Client: The target is a DUF6429 domain-containing protein from Pseudomonadota.

Target sequence: MEYDDKLIENAVLALLATFSSDKGNAWKGFDFETMNRLHEHGFISNPVNKSKSIWLTTEGLERGKQIADQLFGVRTACNPDT

Starting antibody Fv: VH: QVQLQESGPGLVKPSETLSLTCTVSGFSPTTHVVHWVRQAPGKGLEWLGVIYADRRAKYNTPFTSRLTISVDTSKNQFSLKLSSVTAADTAVYYCARPSENALEHWGQGTLVTVSS VL: EIVLTQSPDFQSVTPKEKVTITCRASQSVLTILHWYQQKPDQSPKLLIKHASTLESGIPSRFSGSGSGTDFTLTINSLEAEDAATYYCQQAMTSIETFGQGTKLEIK

Consultant: Every structure and binding outcome here is a prediction, with no affinity measurement behind it.

Client: Numbering each chain sequentially, what does VH N101W in CDR-H3 do?

Consultant: The starting design has no reliable placement on the target, so the asparagine's contacts are unknown. The mutation is predicted to strengthen binding greatly, and this candidate becomes the running best. The tryptophan nestles among target K6, E9, N10, L13, H41, F43 and I67 and hydrogen-bonds to E9. Its broad ring probably anchors the antibody between the target's helices.

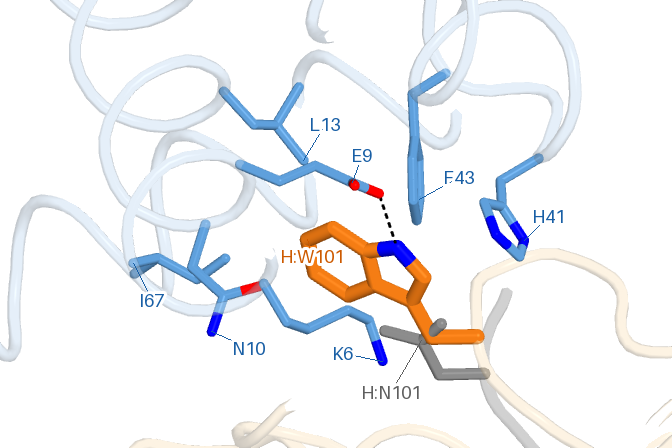
VH N101W, with the old side chain gray, the new one orange, and target residues including E9, H41 and F43 blue. Only one of the repeated predictions is pictured each time, with dashes for its possible hydrogen bonds; only those that persist from model to model count as bonds in the text.

Client: In the same loop, VH P98 rests against target H41. What about P98L?

Consultant: It is far inferior by the score, so proline stays. The complex can no longer be modelled with confidence. Proline's rigidity may hold the loop in the shape that seats VH W101.

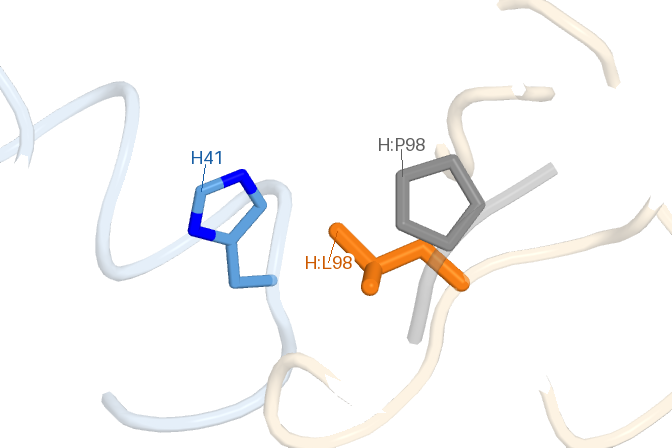
VH P98L beside target H41.

Client: How does VH R56K/K58Y/S99R fare?

Consultant: In CDR-H2, VH R56 forms a salt bridge with target D5 but lies near the like-charged R37, while VH K58 has no steady partner. VH S99 grazes target H41. The combination is predicted to bind more tightly and becomes the running best. VH K56 keeps the bridge, VH Y58 lies against target D5 and R37 and hydrogen-bonds to both, and VH R99 remains peripheral. VH D54 also gains a salt bridge to target R37. Less repulsion and better packing around that arginine may explain the gain, though no mutation is isolated.

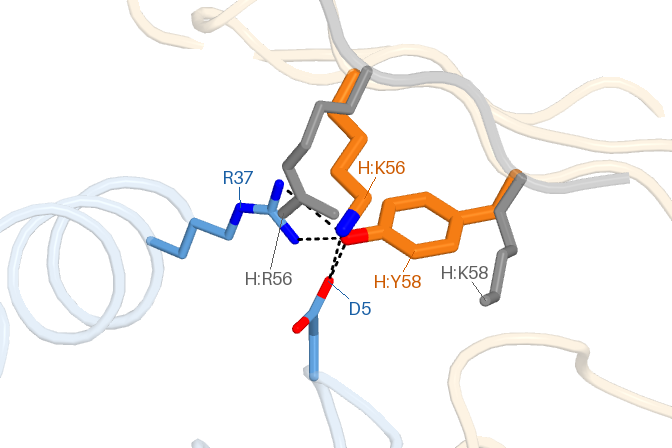
VH R56K/K58Y with target D5 and R37.

Client: VL S94, in CDR-L3, hydrogen-bonds to target D4 and the K6 backbone. What happens with S94G?

Consultant: It is predicted to be neutral, and serine stays. Glycine keeps only its backbone bond to target D4, suggesting that the hydroxyl is dispensable.

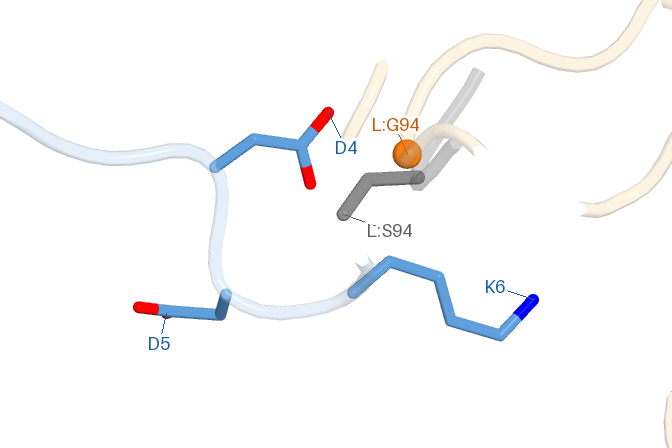
VL S94G near target D4, D5 and K6.

Client: And VH K56Q, at the salt bridge to target D5?

Consultant: Predicted binding is about the same, so lysine remains. Glutamine loses the bridge and only brushes target R37, so that charge pair seems to add little.

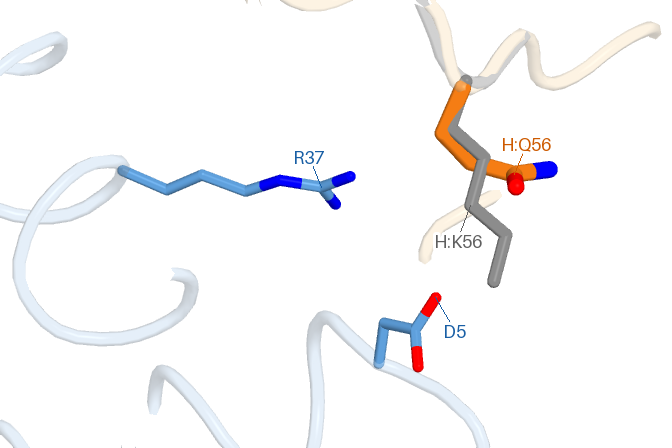
VH K56Q with target D5 and R37.

Client: VH T31, in CDR-H1, just reaches target E40. What does T31V do?

Consultant: It is level by the score and is not kept. Valine sits more fully against target E40, and VH H32 gains a hydrogen bond to that residue's backbone, apparently without net benefit.

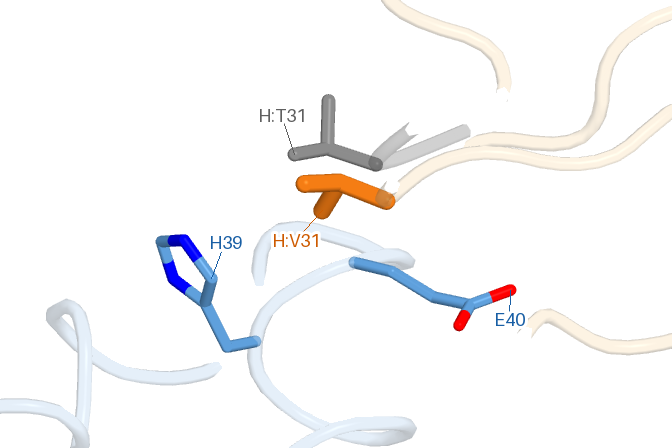
VH T31V near target H39 and E40.

Client: What about VH Y52T/R99N? The tyrosine leans on target R37 and H41, and the arginine skims H41 and G42.

Consultant: This candidate is predicted to bind more weakly and is set aside. VH T52 has no steady contact, VH N99 stays marginal, and VH Y58 loses target R37. Removing the aromatic ring is the likelier cause, although the two mutations come together.

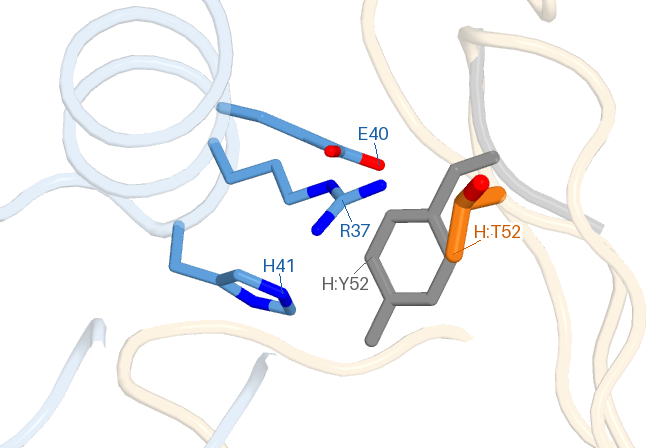
VH Y52T with target R37, E40 and H41.

Client: Suppose VH R99T/W101T is combined with VL M92R?

Consultant: VH R99 is at the edge, VH W101 fills its pocket, and VL M92 touches target L7. The set is computed to be strongly unfavorable, leaving the running best unchanged. VH T101 reaches only target H41 and F43, and VH E100 loses its salt bridge to target R63. VL R92 still meets target L7 and adds a backbone bond to N10, so the underfilled pocket is the main suspect.

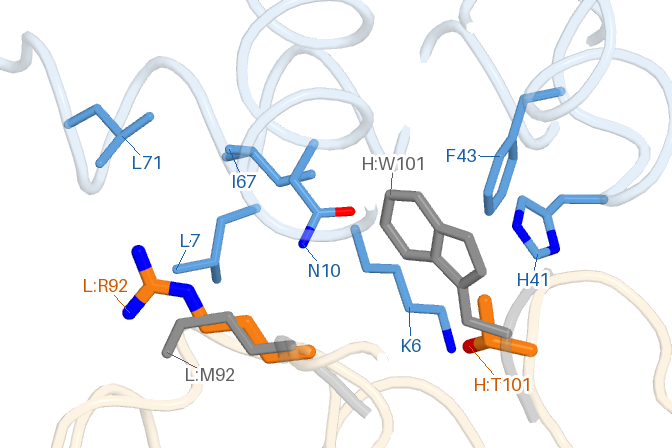
VH W101T and VL M92R with target L7, N10, H41 and F43.

Client: VH W101R with VL S94D changes the pocket residue and the serine bonded to target D4 and K6. What follows?

Consultant: The pair is predicted to be highly deleterious and is dropped. The antibody docks differently, with VH R101 contacting target F32, N36, N46 and V48, and VL D94 bonding to target H39. Arginine may suit the partly hydrophobic pocket poorly, and aspartate may be repelled by target D4 and D5.

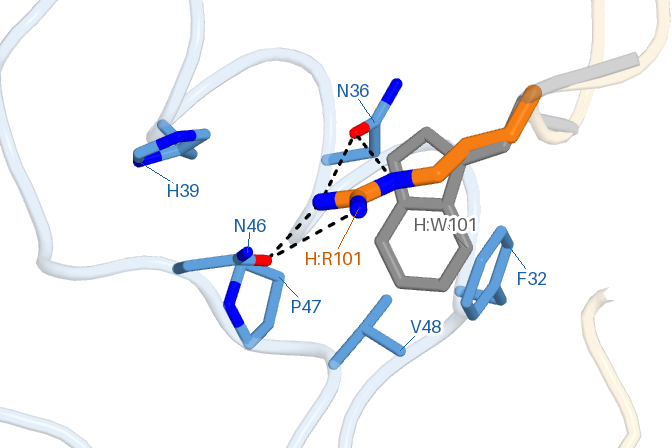
VH W101R near target F32, N36, N46 and V48, with the old binder overlaid on the new pose.

Client: How about VH Y52L/E100V/W101L?

Consultant: VH Y52 covers target R37 and H41, and VH W101 occupies the pocket. VH E100 pairs backbones with target H41, bridges to R63, and lies against F43 and the like-charged E59. Binding is predicted to weaken sharply, so none is retained. VH V100 keeps the backbone bond without the bridge, VH L52 holds only target R37, and VH L101 only target H41 and F43. Losing both aromatic rings plausibly costs too much packing.

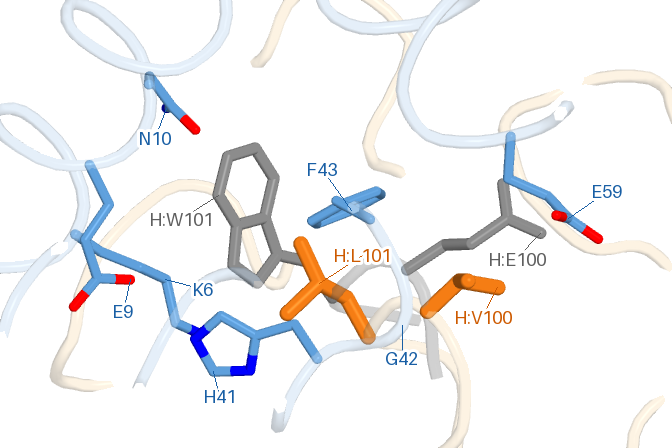
VH E100V/W101L with target H41, G42, F43 and E59.

Client: What does VH W101Q do alone, at the pocket between the helices?

Consultant: It is inferior by the score, and tryptophan stays. Glutamine touches target K6, H41 and F43 and hydrogen-bonds to N10, but misses E9, L13, L38 and I67. A polar bond apparently cannot replace the ring's hydrophobic reach.

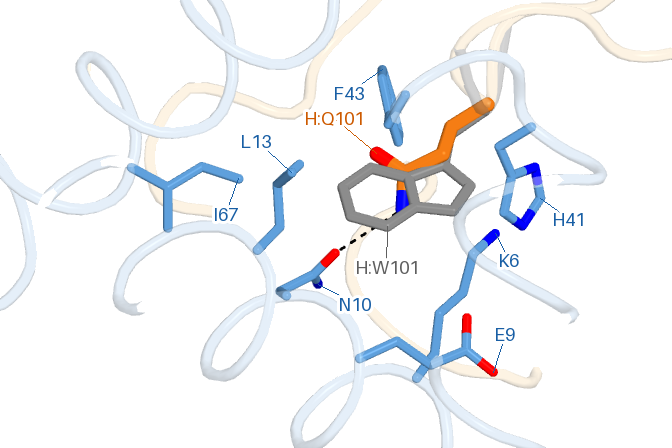
VH W101Q among target K6, N10, L13, H41, F43 and I67.

Client: VH E100 bridges to target R63, and VL S94 bonds to target D4 and K6. What of VH E100W with VL S94Q?

Consultant: Together they are predicted to be neutral and are not carried forward. Both keep their own backbone bonds, with VH W100 lying along target G42, F43 and E59, and VL Q94 against target K6. The backbone may matter most here, or new packing may offset the lost side-chain bonds.

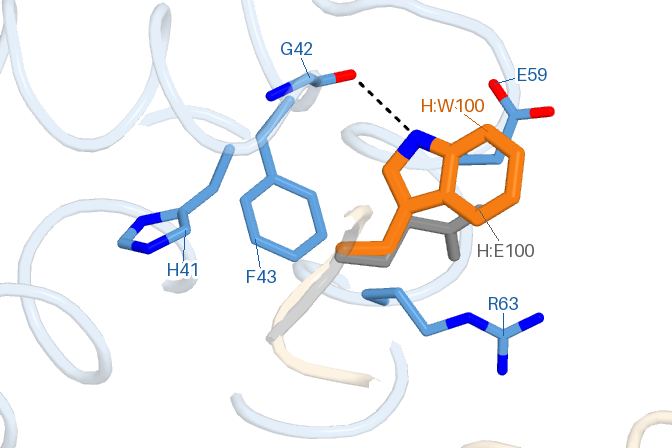
VH E100W with target H41, G42, F43, E59 and R63.

Client: And VH W101L with VL S94R, replacing the pocket ring and that same serine?

Consultant: This is computed to be unfavorable, so the running best stands. VL R94 gains salt bridges to target E2 and D5, but VH L101 contacts only target H41 and F43. The new charge pairs probably cannot make up for a partly empty pocket.

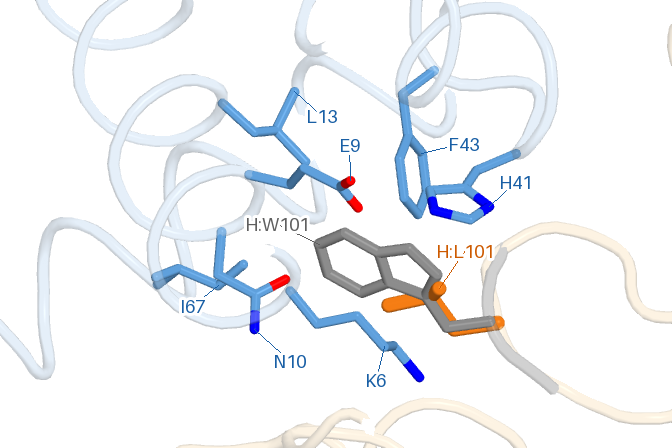
VH W101L among target L13, H41, F43 and I67.

Client: What about VH R99F with VL T93E/S94G?

Consultant: VH R99 grazes target H41 and G42, VL T93 lightly meets target D4, K6 and L7, and VL S94 has its hydrogen bonds. The candidate is predicted to bind far more weakly and is discarded. VH F99 settles against target H41 and G42, VL E93 stays marginal, and VH Y58 loses its hold on target R37. Since VL S94G alone is neutral, the other mutations or the combination are implicated. Glutamate near target D4 could be repelled, but the contacts do not settle the cause.

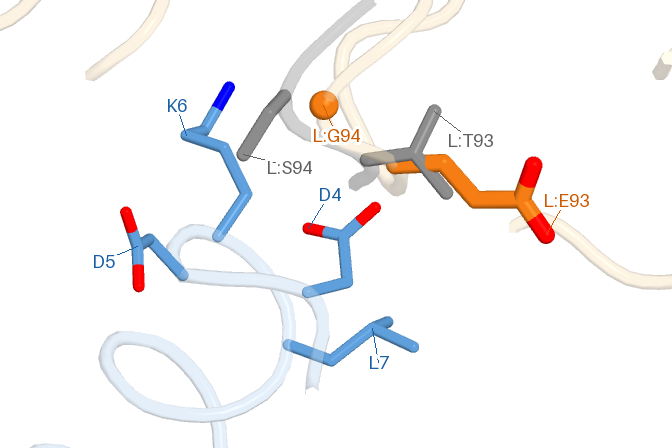
VL T93E/S94G near target D4, D5, K6 and L7.

Client: VH H32 rests on target E40, and VL E96 forms a salt bridge with target K6. How does VH H32R with VL E96Q compare?

Consultant: It is superior by the score and becomes the running best. Neither new residue has a steady target contact. VH W101 regains a hydrogen bond to target E9 while losing touch with L38. These contacts do not readily explain the gain, and neither mutation can be credited alone.

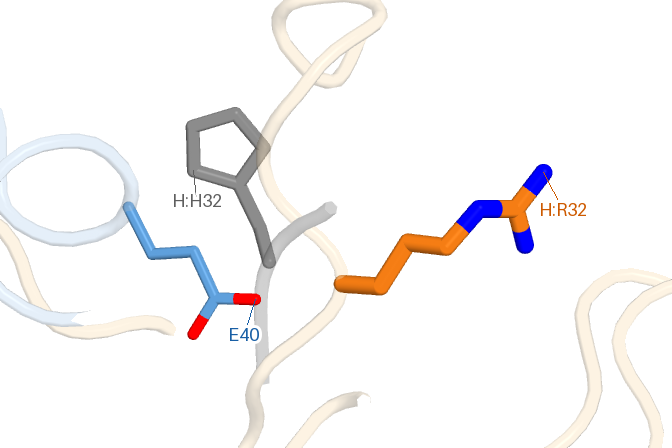
VH H32R beside target E40.

Client: Which design is best overall?

Consultant: The one carrying VH H32R/R56K/K58Y/S99R/N101W and VL E96Q. Its interface is confidently modelled, and it is predicted to bind far more tightly than the start.

Its sequences: VH: QVQLQESGPGLVKPSETLSLTCTVSGFSPTTRVVHWVRQAPGKGLEWLGVIYADRKAYYNTPFTSRLTISVDTSKNQFSLKLSSVTAADTAVYYCARPREWALEHWGQGTLVTVSS VL: EIVLTQSPDFQSVTPKEKVTITCRASQSVLTILHWYQQKPDQSPKLLIKHASTLESGIPSRFSGSGSGTDFTLTINSLEAEDAATYYCQQAMTSIQTFGQGTKLEIK

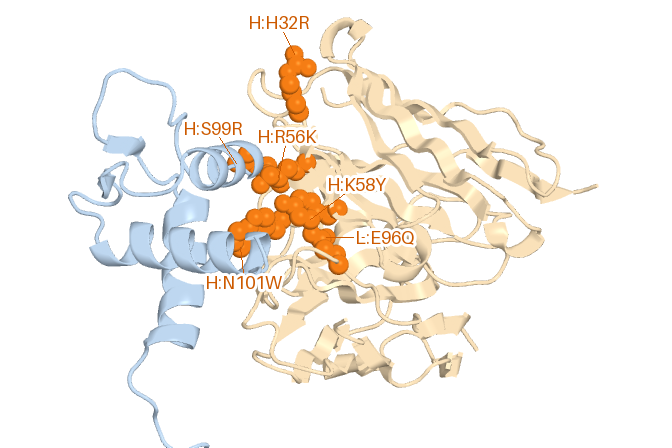
The final complex, with the target pale blue, the binder pale orange, and side chains that differ from the start as orange spheres.

Client: What does this target want from a binder?

Consultant: Above all, the predictions favor tryptophan at VH 101, reaching target L13, H41, F43 and I67, with proline at VH 98 against target H41. They also favor tyrosines at VH 52 and 58 and an acidic VH D54 around target R37, though that evidence comes from combined mutations and contacts. The VH R32 and VL Q96 pair is preferred for unclear reasons. VH 100 and VL 94 supply backbone hydrogen bonds and tolerate some different side chains, while nonpolar VL L30 and M92 cover target L71 and L7.

The predictions argue against smaller or charged residues at VH 101 and leucine at VH 98. More tentatively, they disfavor removing the ring at VH 52 or placing acidic side chains at VL 93 and 94, beside target D4.